The target is a lipoprotein from Pseudonocardiaceae.

Target sequence: MAATVALVLAGAPAATAAPESVTKELHIEYGASVFHGTVTFSNRTVTIDGTLHAVGCRFIWGDSYAKSNYLGSGSSKQHCNKNHPIHVPVPADVAGGATLLKVFLDAPGAGQGHTEKWVYRDF

Starting nanobody (VHH) binder, numbered sequentially along the chain: QVQLVESGGGLVQAGGSLRLSCAVSGRTYAVHATGWFRQAPGKEREFVATIRLKSGSTLYADSVKGRFTISRDTAKNMVFLQMNSLKIEDTALYYCAVNLIFGAEGLEEPEDYFYWGQGTQVTVSS

Predicted structure:
């Protein structure tokens, strides 16, 4: 932030010049596989961060929306039979960003199942 | 999720040409790249070519550069592999596959791809 806001802003609410971000908790299970982490709604991006405990081969991915309008998708790499840190940027390139991320704990290959969770910025 | 169907394989003489097609359906809007891999009997699946669907940028395995061309028709959700100057060594089961990772680098490893077709056989005879 610029020197003009030289007041003690440590811990202060973000000024209108700083991007607003909202962080939500996320827990997804599919069989013995588990994801624990967060979803952060930022200006023009939504990010999934956390840890994936993969039993079998699994990946985390998501679709971002502004209301009912699809914005973009992103995915992690696949991880097999391990715990692995996850960082997934999902595009949301509109003013104000996404209001919803649909998140999937999924498996590669045809005929595989998944778990889907919806994460809302404002609820 | 995403379904893929390959077509266009067959038997061809060395020096000939084939054009493979990959029809992609389902969550096509989530696909960032579509690639081709091949697998000869007793060998591991090998990268052939990939195309990033938005930019159109391409990457090829060294063994096929100058002979194979990957292209896309985004309106029809199709990706093609034009294979010219075919060699006996090109004999394999050819798979198309899709990448869902926003901003992915590389795209040469099978682990970079999430959904796969069943494959189409290409057999090159002398």
């Amino acid at each position: 932030m610029a020197a003009t806001v030289a007041l003690v802003l440590a811990g202060a609410p973000a000024a209108t010049a700083a991007p607003e971000s909202v962080t939500k908790e996320l827990h997804i299970e599919y069989g013995a596989s588990v994801f624990h982490g967060t979803v952060t709604f930022s200006n023009r991006t939504v990010t999934i961060d956390g840890t994936l405990h993969a039993v079998g081969c699994r990946f985390i991915w998501g679709d971002s929306y502004a209301k009912s309008n699809y914005l973009g998708s992103g995915s992690s790499k696949q991880h097999c039979n391990k715990n692995h840190p996850i960082h997934v940027p999902v595009p949301a390139d509109v003013a104000g960003g996404a209001t919803l991320l649909k998140v999937f704990l999924d498996a590669p290959g045809a005929g595989q199942g998944h778990t889907e969770k919806w994460v809302y910025r404002d609820f | 999720q995403v379904q893929l169907v390959e077509s266009g394989g067959g038997l061809v003489q060395a020096g000939g040409s084939l054009r493979l097609s990959c029809a992609v359906s389902g969550r096509t809007y989530a696909v960032h790249a579509t690639g081709w891999f091949r697998q000869a009997p007793g060998k591991e699946r090998e990268f052939v070519a990939t195309i990033r669907l938005k930019s159109g940028s391409t990457l090829y395995a060294d063994s096929v550069k100058g002979r194979f061309t990957i292209s896309r028709d985004t309106a029809k959700n199709m990706v093609f592999l034009q294979m010219n100057s075919l060699k006996i060594e090109d004999t394999a089961l050819y798979y198309c596959a899709v990448n869902l990772i926003f901003g992915a680098e590389g795209l040469e490893e099978p682990e970079d791809y999430f959904y796969w077709g069943q494959g189409t056989q290409v057999t090159v005879s002398s």

The structures and outcomes described here come from a structural model and, though plausible, have not been checked by experiment.

What happens when the binder's Arg27, in CDR1, is mutated to Ser? Predicted affinity is lower. The mutation trades a long, positively charged side chain for a short, neutral one, but the model cannot place either version reliably on the target. No particular contact can be blamed, and the starting design remains the running best.

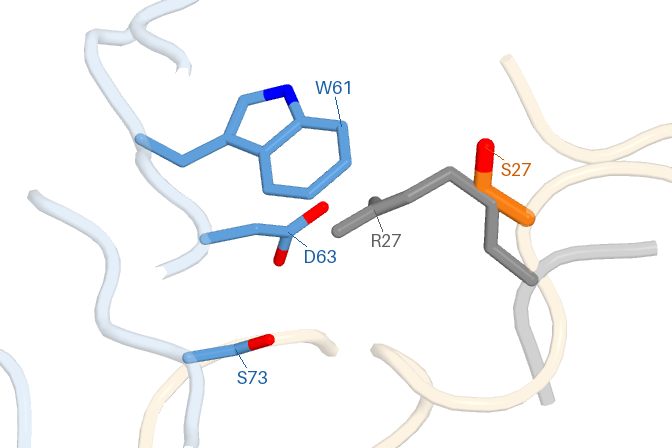
Arg27 to Ser near the target's Trp61, Asp63 and Ser73, with the old side chain in gray, the new one in orange and target residues in blue. Here and below, any dashes link polar atoms that lie close in one sampled model; the text counts only contacts that most of the models share.

How does the binder fare with Ala30 to Tyr, also in CDR1? It is predicted to bind more weakly. A methyl group becomes a large aromatic ring, but the binding position is uncertain both before and after, so the cause is unknown. Ala30 stays.

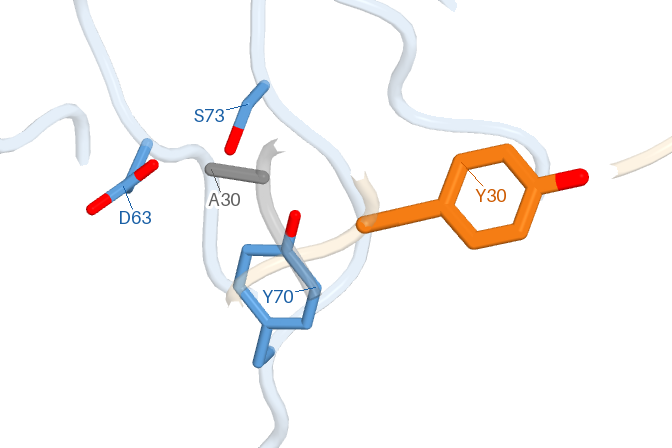
Ala30 to Tyr, with the target's Asp63, Tyr70 and Ser73.

What does Phe114 to Asn do in the binder's CDR3? Predicted affinity is higher, and this design becomes the running best. Where the model previously had no dependable placement, Asn114 now rests against the target's Phe59 and hydrogen-bonds to Ser75 and the backbone of Ser76. A compact amide can donate and accept hydrogen bonds that a phenyl ring cannot, which probably suits this polar stretch of the target.

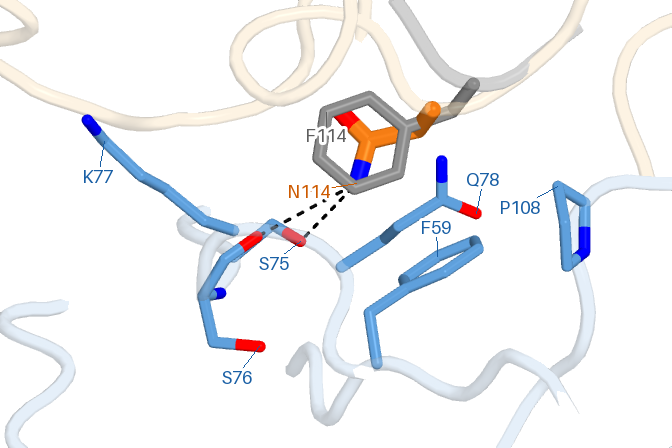
Phe114 to Asn, with target residues including Phe59, Ser75 and Ser76.

With Asn114 in place, what follows from Ile101 to His in CDR3? The new design is predicted to bind more weakly. Ile101 lies along the target's Ser75, Ser76 and Lys77, whereas His loses touch with Ser76. Elsewhere, the binder's Arg27 reaches the target's Phe104 and its Ala30 meets Trp61, but these gains do not compensate. A flat, polar ring may fit here less well than a branched hydrocarbon, and Ile101 is kept.

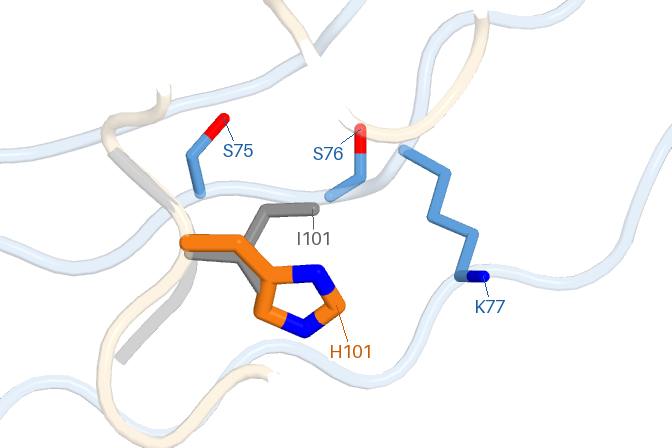
Ile101 to His, beside the target's Ser75, Ser76 and Lys77.

What is the effect of Asp112 to Ala, further along CDR3? It leaves predicted affinity lower. Asp112 forms a salt bridge with the target's Lys77, while Ala has no charge and makes no lasting contact. The missing charge pair is the likely cause, and the running best keeps its Asp.

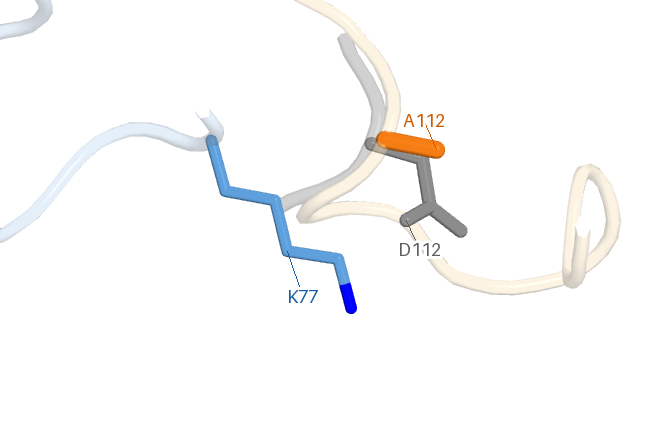
Asp112 to Ala, with the target's Lys77.

How does Asn114 to Tyr in CDR3 compare with the running best? This variant is predicted to bind more weakly. Tyr keeps the contact with the target's Phe59 and the bond to the Ser76 backbone, adds Gln78 and a backbone bond with Gly109, but gives up the hydrogen bond to Ser75. The binder's Gln1, Arg27 and Tyr29 gain contacts, yet its Leu100 loses a backbone bond with the target's Ser75 and its Ile101 leaves Ser76 and Lys77. Since both Phe and Tyr trail Asn, a bulky ring here may keep CDR3 from seating well. Asn114 remains.

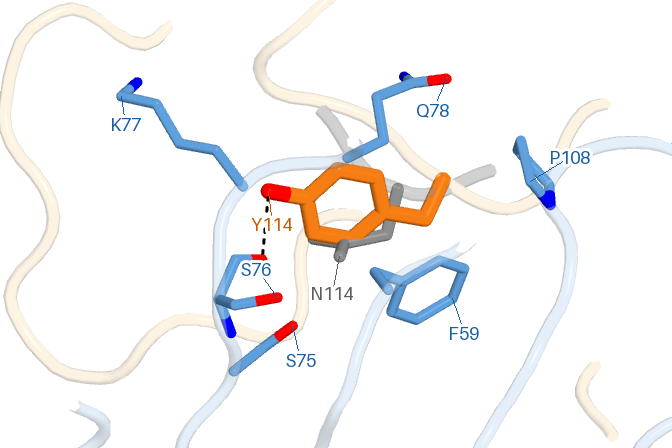
Asn114 to Tyr, with target residues including Phe59, Ser75, Ser76 and Gln78.

What comes of Gly103 to Asp in CDR3? Predicted affinity is much higher, making this the running best. Neither Gly nor Asp holds a steady contact with the target, so direct interactions do not explain the gain. The differences lie elsewhere: the binder's Gln1 hydrogen-bonds to the target's Asp106, Arg27 lies against Phe104, and Ala30 touches Trp61. Replacing flexible glycine may favor a useful loop shape, though that is only an inference.

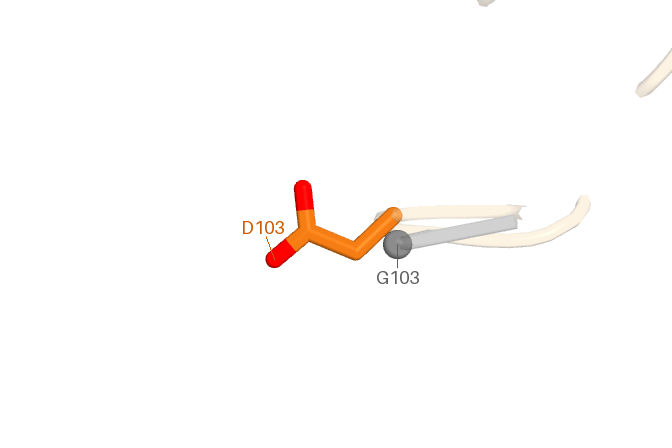
Gly103 to Asp, with no target residue close enough to be drawn.

In the design carrying Asn114 and Asp103, what does His32 to Asn in CDR1 do? The binder is now predicted to bind more weakly. His32 hydrogen-bonds to the backbone of the target's Ser73, whereas Asn makes no persistent contact, perhaps because its reach is shorter. The binder's Ala30 also leaves the target's Trp61, and Leu100 loses its backbone bond with Ser75. His32 appears to help hold its neighbors in position, and it is retained.

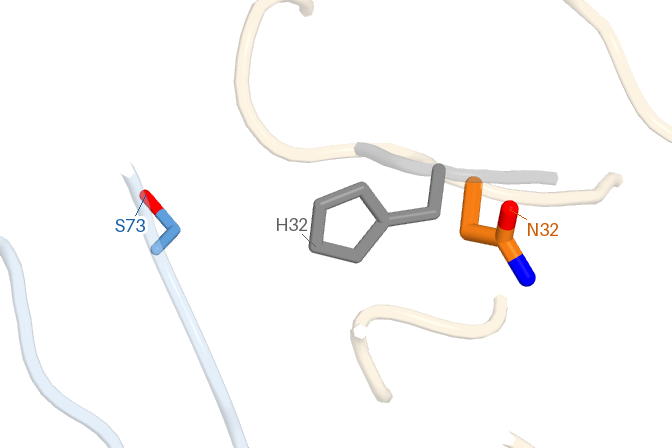
His32 to Asn, with the target's Ser73.

Where does Tyr115 to Gln, at the end of CDR3, leave the binder? Its predicted affinity is far lower. Tyr115 sits against the target's Phe59, Asp106 and Pro108 and hydrogen-bonds to Trp61 and Asp106. Gln keeps only Phe59 and adds a bond to the Ala107 backbone, while the binder's Gln1 finds the backbone of the target's Gln112. A narrow, flexible amide probably cannot cover this largely hydrophobic patch as a ring does, so the mutation is dropped.

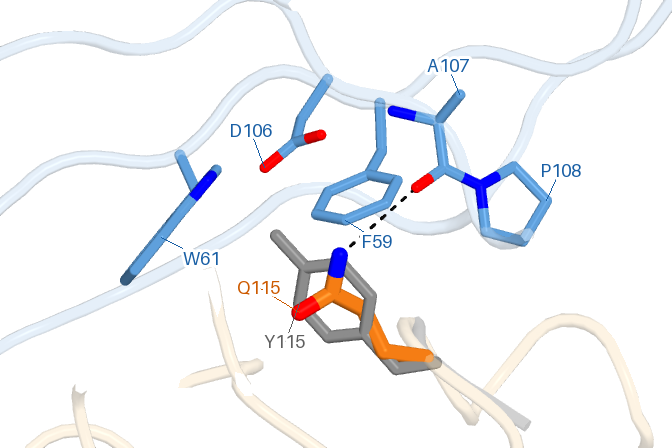
Tyr115 to Gln, among the target's Phe59, Trp61, Asp106, Ala107 and Pro108.

What if Leu100 in CDR3 is mutated to Arg? The result is predicted to bind much more weakly. Both side chains touch the target's Trp61, but only Leu100 makes a backbone-to-backbone hydrogen bond with Ser75. The binder's Gln1 shifts from the target's Asp106 to Trp61, Ala30 loses Trp61, and His32 loses Ser73. A long, charged side chain seems to unsettle the arrangement around the tryptophan. Leu100 stays.

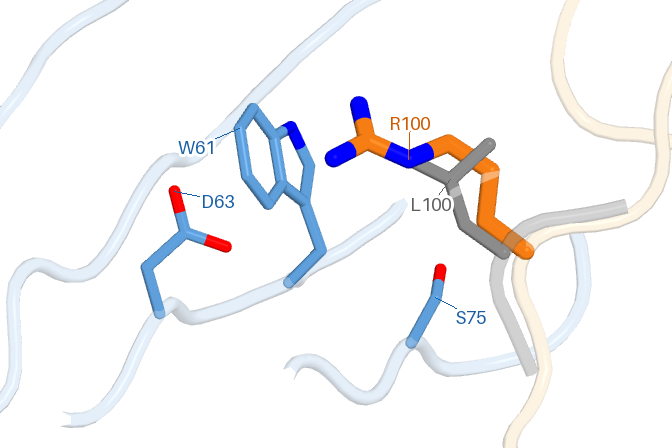
Leu100 to Arg, with the target's Trp61, Asp63 and Ser75.

How does Ile101 to Gln in CDR3 turn out? Predicted affinity is lower than for the running best. Gln touches the same target residues as Ile, namely Ser75, Ser76 and Lys77, so its own contacts offer little explanation. Farther off, the binder's Tyr115 loses its hydrogen bond to the target's Trp61. Taken with the His step, this suggests that the position prefers a branched, nonpolar side chain, and Ile is kept.

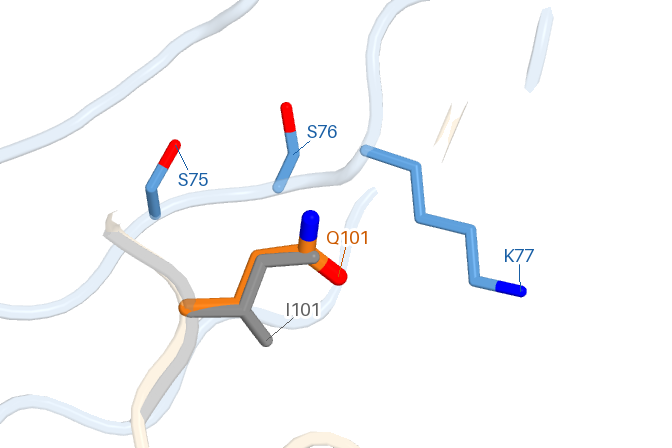
Ile101 to Gln, beside the target's Ser75, Ser76 and Lys77.

What does the binder make of Ala30 to Ser in CDR1? It is predicted to bind more weakly. Ser preserves Ala's contact with the target's Trp61 and adds hydrogen bonds to Asp63 and Ser73, so the contacts alone do not account for the loss. New hydrogen bonds do not always repay the cost of stripping water from polar groups, which may be the case here. Ala30, ahead of both Ser and Tyr, remains.

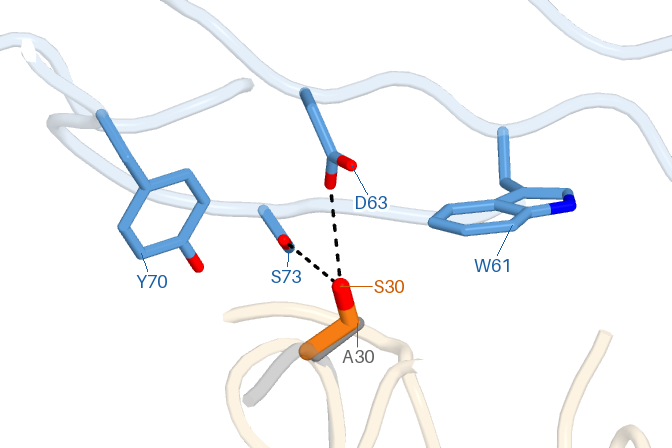
Ala30 to Ser, with the target's Trp61, Asp63, Tyr70 and Ser73.

What is the outcome of Tyr115 to Lys in CDR3? This step gives a lower predicted affinity. Like Tyr, Lys touches the target's Phe59 and Pro108, and it forms a salt bridge with Asp106 and a bond to the Ala107 backbone. However, it loses Trp61, and the binder's Gln1, Arg27 and Ala30 let go of the target's Asp106, Phe104 and Trp61, respectively. The charge pair apparently cannot make up for the missing ring, and the running best is unchanged.

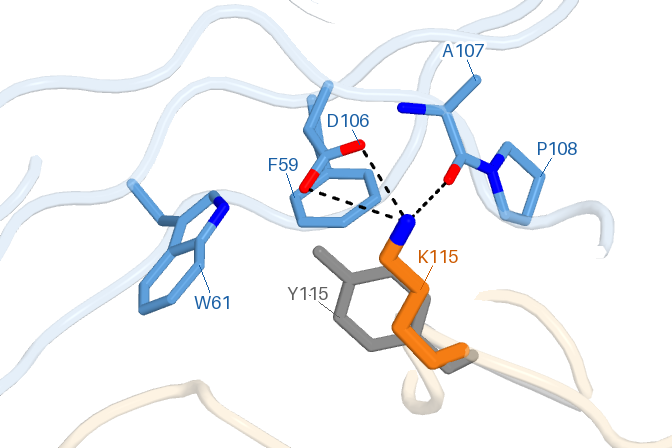
Tyr115 to Lys, among the target's Phe59, Trp61, Asp106, Ala107 and Pro108.

What happens with Tyr29 to Phe in CDR1? The design is predicted to bind far more weakly. Tyr29 lies against the target's Asp63 and Tyr70 and hydrogen-bonds to Asp63. Phe, lacking the hydroxyl, keeps only Tyr70. The binder's Gln1, Arg27 and Ala30 again lose their holds on the target's Asp106, Phe104 and Trp61. The hydroxyl probably anchors CDR1 to the carboxylate, so Tyr29 is retained.

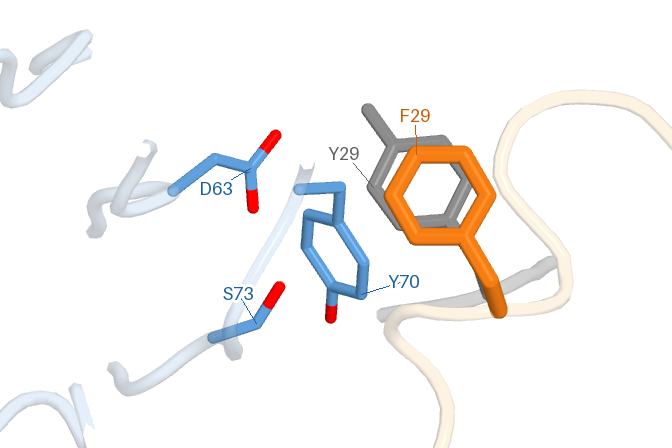
Tyr29 to Phe, with the target's Asp63, Tyr70 and Ser73.

And what does Tyr115 to Phe do in CDR3? Predicted affinity is much higher, and this becomes the running best. The hydrogen bonds to the target's Trp61 and Asp106 disappear, as does the contact with Pro108, but the ring now nestles against Trp61 as well as Phe59 and Asp106. Together with the Gln and Lys steps, this suggests that the site rewards aromatic packing more than polar bonds. The same hydroxyl that seems valuable at position 29 may be a burden here.

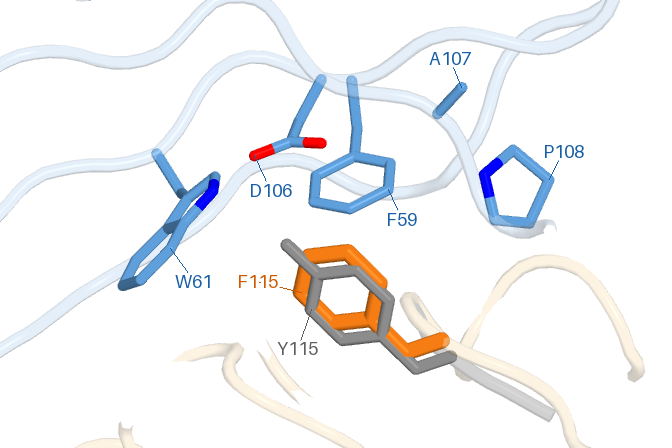
Tyr115 to Phe, among the target's Phe59, Trp61, Asp106, Ala107 and Pro108.

The best design overall carries Phe114 to Asn, Gly103 to Asp and Tyr115 to Phe. It is predicted to bind far more tightly than the starting nanobody, and its interface is modelled with confidence.

Final sequence: QVQLVESGGGLVQAGGSLRLSCAVSGRTYAVHATGWFRQAPGKEREFVATIRLKSGSTLYADSVKGRFTISRDTAKNMVFLQMNSLKIEDTALYYCAVNLIFDAEGLEEPEDYNFWGQGTQVTVSS

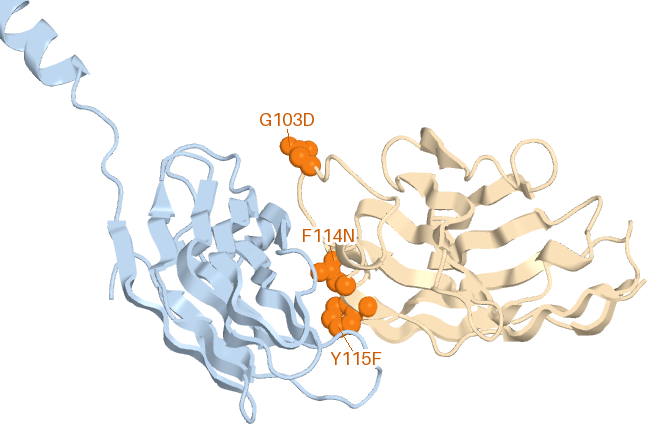
The whole final complex, with the target in pale blue, the binder in pale orange and the side chains that differ from the start as orange spheres.

Against this target, the predictions favor nonpolar cover for the target's Phe59 and Trp61, supplied by a Phe ring at binder position 115, Leu at 100 and a small Ala at 30. Along the target's Ser75 to Lys77, they favor a compact amide at binder position 114, a branched hydrocarbon at 101 and a negative charge at 112. In CDR1, they favor the Tyr29 hydroxyl for the target's Asp63 and His32 for its Ser73 backbone. In the final model, the binder's Arg27 also pairs with Asp63 and lies against Trp61 and Phe104, while its Gln1 bonds to the target's Asp106 and His114. Asp is preferred over Gly at binder position 103, apparently for an indirect reason.

The predictions disfavor bulky rings at binder position 114, Arg at 100, polar replacements at 30, 101 and 115, and giving up the polar partners of the target's Asp63, Ser73 and Lys77. An added hydrogen bond or salt bridge is no guarantee of higher predicted affinity, especially where it comes at the expense of fit around Trp61.